# Side-chain changes in a minibinder against flagellar FliJ

The target is the flagellar FliJ protein from Betaproteobacteria.

Target sequence: MNDTVVARPCWTVLTKKAEDKIALIQNELVQARSRLESLRTSEQRVQKMYDEYREGLIRGDAQSLGMRETMNQRQFMSQLLTLMQRIKTDIMYTENAIIGIKERLMLAERERIKMQTLADQNAQAVQREENKKDQRRMDALGVMQFNLKPQA

Starting binder sequence: GRRERRRRLRRERRRTRANMRKIRGKIRKEERQLAELEAEAAADGNPGSEEAQERTKKRQVAQIFLRFFQQLYAQLAQQLADIEAQLAA

Nothing here has been measured: all structures and effects on binding are a model's predictions.

## 1. R15E

Replacing Arg15 with glutamate in the binder's first helix greatly improves predicted binding. The arginine only grazes target Glu69, and the glutamate puts a negative charge near that same acidic residue. Like charges normally repel, so these contacts do not explain the gain. R15E is carried forward.

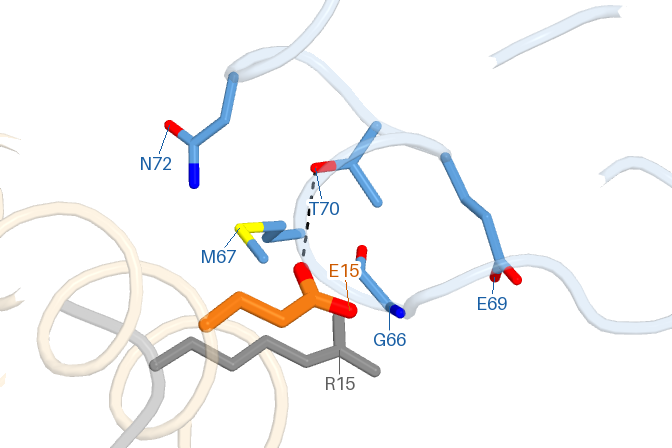
R15E, with the old side chain in gray, the new one in orange, and target residues including Met67, Glu69 and Asn72 in blue. Dashes in these pictures mark polar contacts in a single prediction; the text goes by what most predictions agree on, which may be fewer bonds.

## 2. F65W

With F65W, in the second helix, the candidate ranks far lower than the best design so far. Binder Phe65 nestles against target Ser42, Arg45, Val46, Met49 and Leu83, whereas the tryptophan version cannot be placed reliably on the target. The larger ring system probably does not fit, and Phe65 stays.

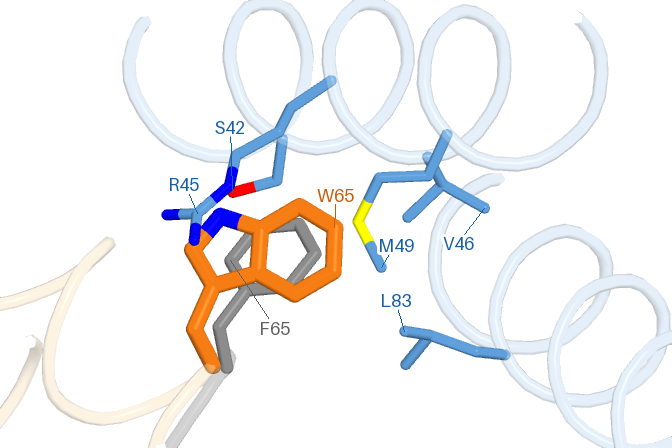
F65W laid onto the earlier pose, with target Ser42, Arg45, Val46, Met49 and Leu83.

## 3. K57E

K57E is predicted to be very harmful and is dropped. Lys57, in the binder's second helix, lies against target Glu37 and Ser38. With its charge reversed, no dependable binding arrangement emerges, plausibly because Glu37 repels the new carboxylate.

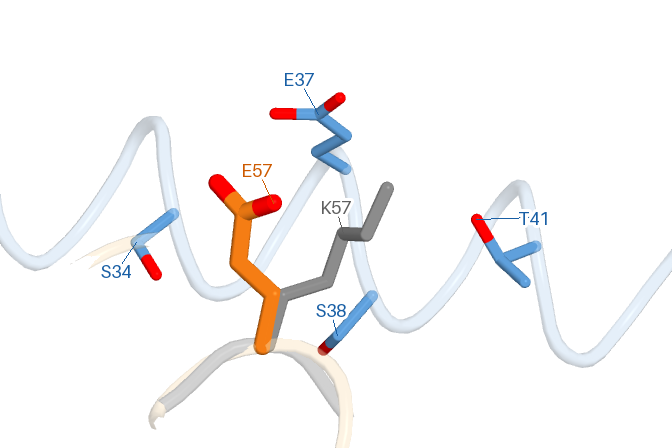
K57E laid onto the earlier pose, with target Ser34, Glu37, Ser38 and Thr41.

## 4. E30Q

The E30Q candidate is expected to be a weaker binder. Glu30, in the binder's first helix, forms a salt bridge with target Arg45, while glutamine makes no lasting contact. The two side chains are similar in size, which suggests that the charge is what matters. Glu30 is kept.

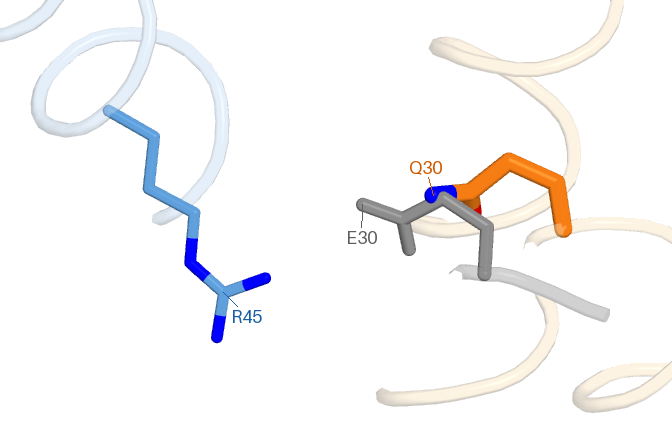
E30Q beside target Arg45.

## 5. F65S

Serine in place of binder Phe65 reduces predicted binding. It forms a hydrogen bond to target Ser42 but gives up the ring's packing, and the binder shifts. Binder Glu12, Asn19 and Ile23 now meet target Asn72, Phe76 and Met49, respectively, while binder Lys57 leaves target Ser38 and binder Phe68 leaves target Gln79 and Leu80. The new contacts apparently cannot repay the lost hydrophobic packing, so Phe65 remains.

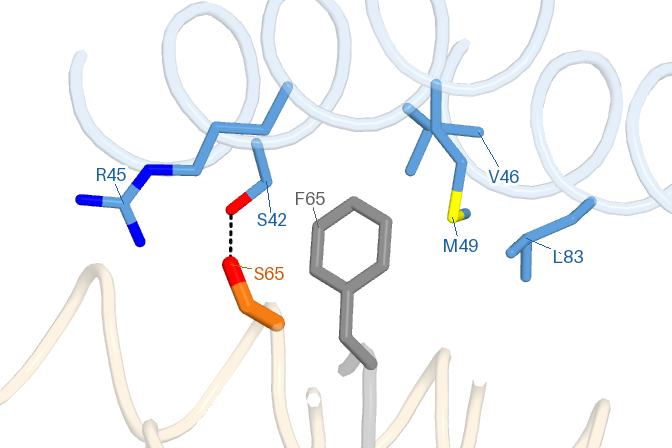
F65S among target Ser42, Arg45, Val46, Met49 and Leu83.

## 6. I64T

The candidate carrying I64T is predicted to bind far worse and is set aside. Ile64, in the binder's second helix, only brushes target Leu39, Ser42 and Leu83, yet threonine leaves the binder's placement uncertain. A polar group may be unwelcome beside those leucines, though such light contact hardly explains so large a loss.

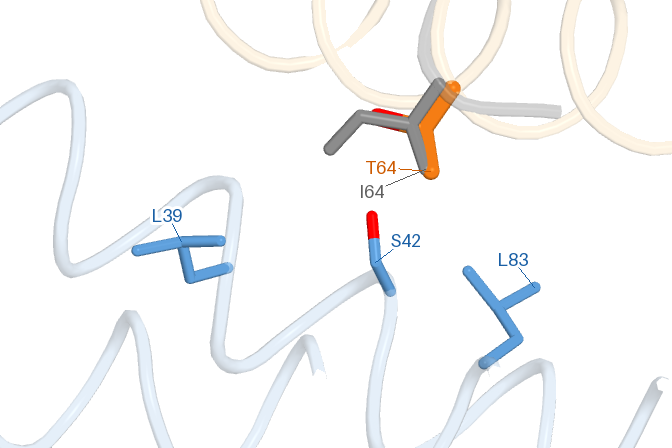
I64T near target Leu39, Ser42 and Leu83.

## 7. Q60Y

Predicted binding falls sharply with Q60Y, in the second helix. Binder Gln60 rests on target Ser38 and hydrogen-bonds to it, while tyrosine yields no convincing complex. A rigid ring may be unable to reproduce the fit of the flexible amide side chain. Gln60 stays.

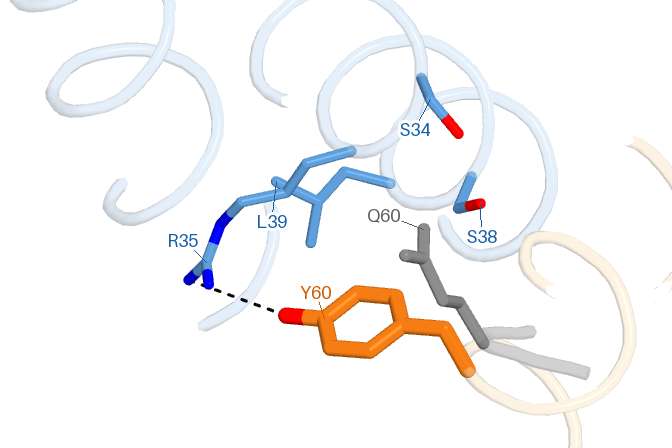
Q60Y with target Ser34, Arg35, Ser38 and Leu39.

## 8. F68W

Changing binder Phe68 to tryptophan makes the candidate rank much lower. The phenylalanine extends from the second helix onto target Gln79, Leu80 and Leu83, and with tryptophan the model cannot settle on a bound structure. As at position 65, excess bulk is a likely cause. Phe68 is retained.

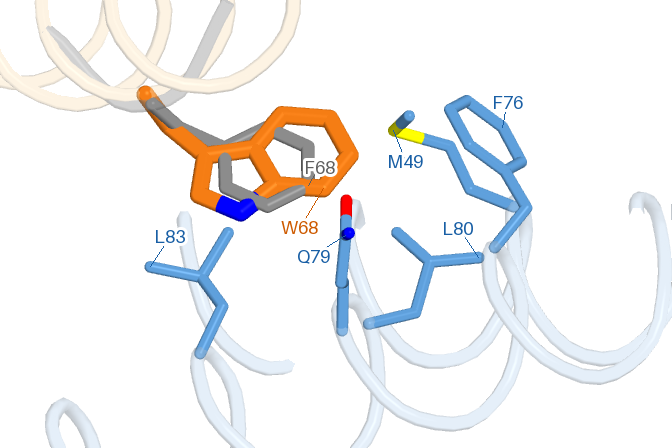
F68W among target Met49, Phe76, Gln79, Leu80 and Leu83.

## 9. L72V

L72V is predicted to be helpful. At this second-helix position, both leucine and valine press against target Phe76. The shorter hydrophobic side chain may sit more comfortably against the ring, although the unchanged contact leaves the reason open. L72V joins R15E in the best design so far.

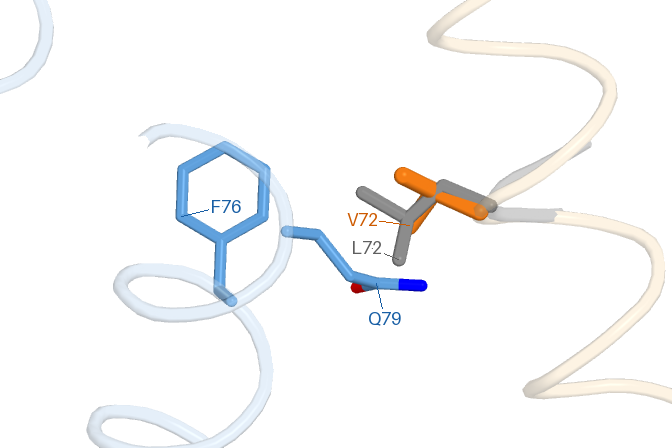
L72V beside target Phe76 and Gln79.

## 10. Q79H

Histidine at binder position 79 is expected to give a much weaker binder. The original glutamine, in the second helix, hydrogen-bonds to target Gln75. Histidine finds no stable partner, and binder Phe65 also loses contact with target Leu83. The ring probably lacks the amide's hydrogen-bonding geometry, and the mutation is discarded.

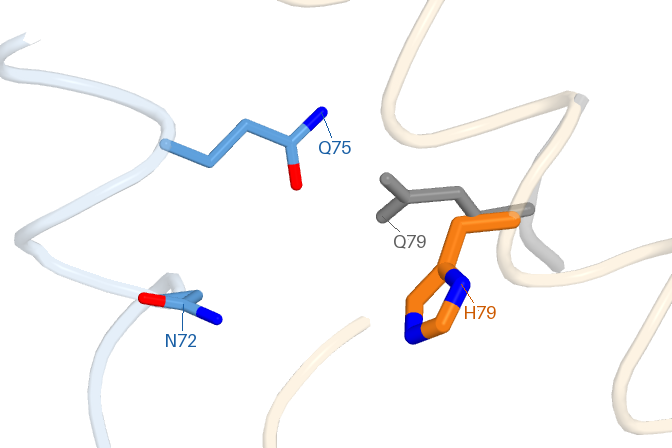
Q79H near target Asn72 and Gln75.

## 11. K57R

K57R leaves predicted binding essentially unchanged. In the best design so far, binder Lys57 lies against target Glu37 and forms a salt bridge with it. Arginine does both and also reaches target Ser34. Together with K57E, this suggests that charge matters more here than exact shape. Lys57 stays.

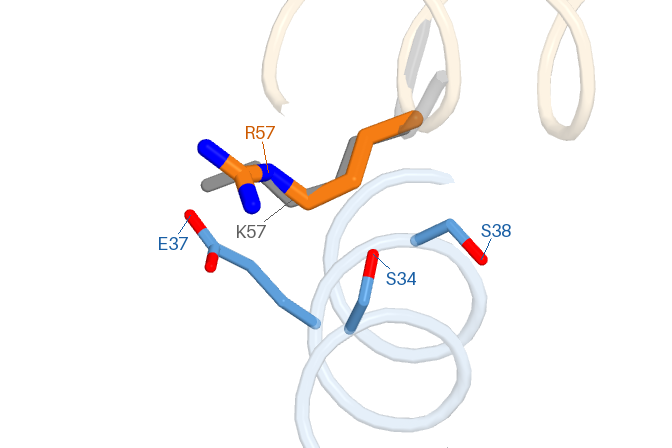
K57R with target Ser34, Glu37 and Ser38.

## 12. E12D

Shortening binder Glu12 to aspartate is predicted to be harmless, but brings no gain and is not adopted. The glutamate, in the first helix, leans on target Arg68, while aspartate holds no persistent contact. That interaction appears to contribute little.

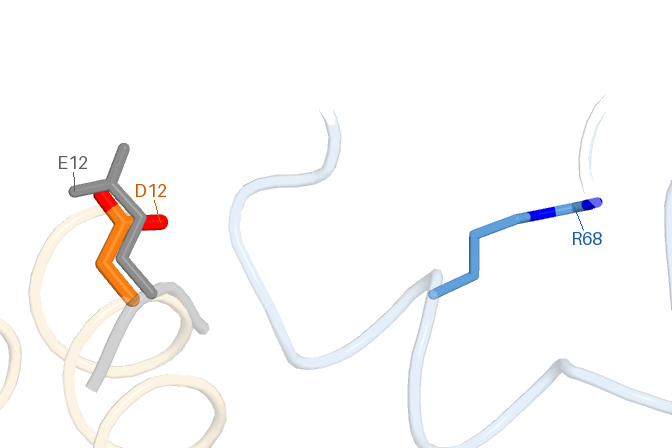
E12D beside target Arg68.

## 13. N19F

With N19F, the candidate is predicted to bind better. Asn19, in the binder's first helix, scarcely reaches target Asn72, whereas phenylalanine settles against target Tyr53, Asn72, Gln73 and Phe76. Binder Ile23 and Phe69 also gain contact with target Phe76, and binder Glu15 hydrogen-bonds to the backbone of target Glu69, although binder Phe65 parts from target Leu83. A larger hydrophobic cluster around the target's aromatic rings probably accounts for the benefit. N19F is carried forward.

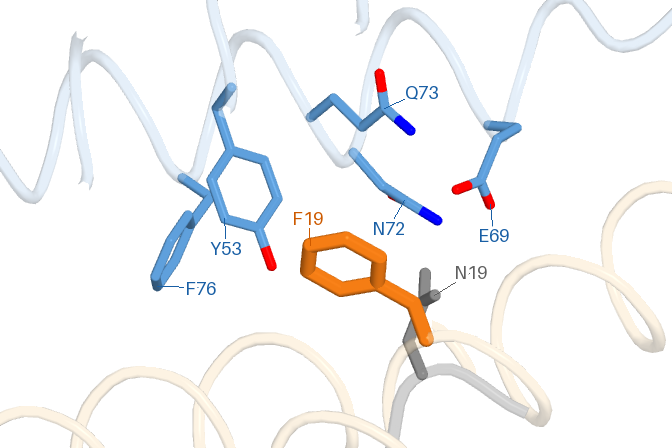
N19F among target Tyr53, Asn72, Gln73 and Phe76.

## 14. F19D

Turning the new binder Phe19 into aspartate greatly reduces predicted binding. The ring that covered target Tyr53 and Phe76 is gone, and no trustworthy complex is found. Burying a charge against this aromatic patch is likely to be costly. Phe19 is kept.

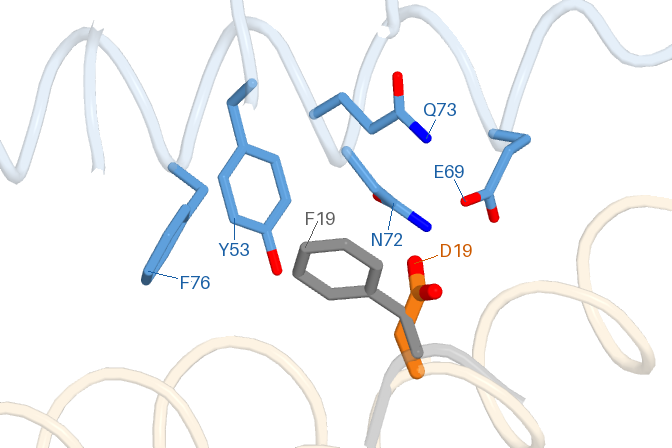
F19D laid onto the earlier pose, with target Tyr53, Glu69, Asn72, Gln73 and Phe76.

## 15. I83Y

The I83Y candidate ranks about level with the best design so far. Ile83, in the binder's second helix, just skims target Arg68, to which tyrosine makes a hydrogen bond. Binder Lys57 gains a salt bridge with target Glu37, binder Glu12 loses its bridge with target Arg68, and binder Gln79 switches its hydrogen bond from target Gln75 to target Asn72. These exchanges seem to cancel, and Ile83 remains.

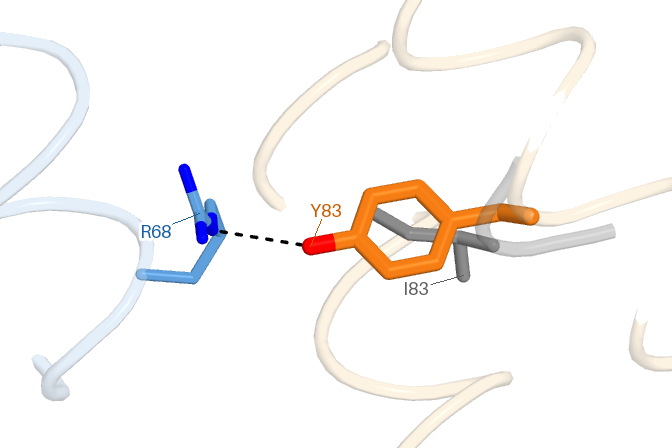
I83Y beside target Arg68.

## 16. K22R

Predicted binding is about the same after K22R. Lys22, in the binder's first helix, has no consistent partner, while arginine forms a salt bridge with target Glu69. The cost of drawing both charges out of water may offset their attraction. The mutation is not kept.

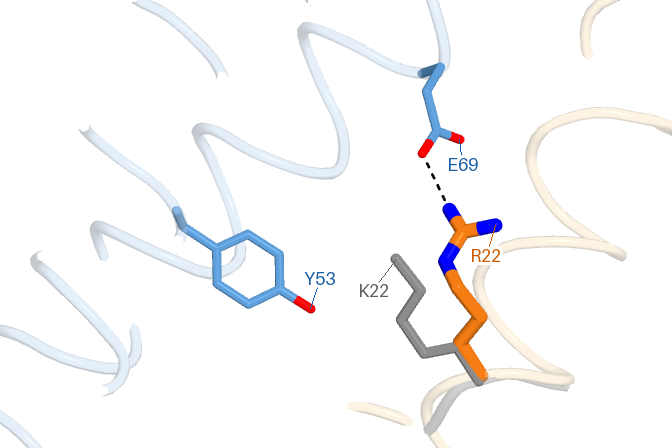
K22R near target Tyr53 and Glu69.

## The resulting design and what FliJ wants

The best design overall is R15E/N19F/L72V, which ranks far higher than the start and has a confidently predicted interface.

Final sequence: GRRERRRRLRRERRETRAFMRKIRGKIRKEERQLAELEAEAAADGNPGSEEAQERTKKRQVAQIFLRFFQQVYAQLAQQLADIEAQLAA

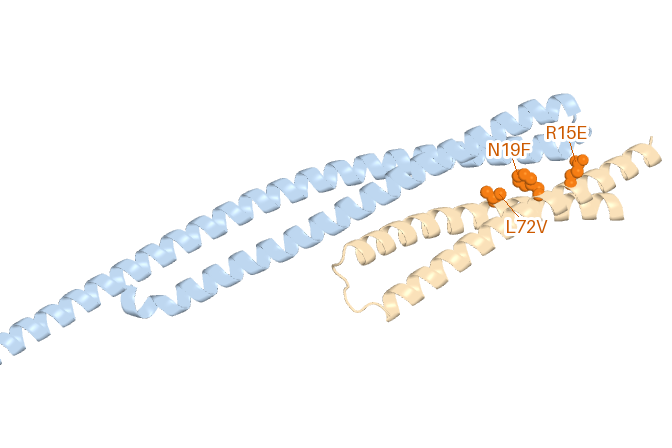
The whole final complex, with the target in pale blue, the binder in pale orange and the R15E/N19F/L72V side chains as orange spheres.

The predictions favor a hydrophobic center built from closely fitting side chains. On the binder, that means Phe65 against target Val46 and Met49, Phe68 against target Leu80 and Leu83, and Phe19 against target Tyr53 and Phe76. Binder Ile23, Phe69 and Val72 also gather around target Phe76, with valine preferred to leucine at position 72.

Around this center, they favor an acid at binder position 30 facing target Arg45, and lysine or arginine at binder position 57 facing target Glu37. Glutamines at binder positions 60 and 79 supply hydrogen bonds to target Ser38 and Gln75, respectively. Glutamate is strongly preferred to arginine at binder position 15, for unclear reasons.

In the binder, the predictions argue against tryptophan at 65 or 68, serine at 65, threonine at 64, an acid at 19 or 57, and the rings tried at 60 and 79. An added salt bridge or hydrogen bond does not by itself ensure better predicted binding.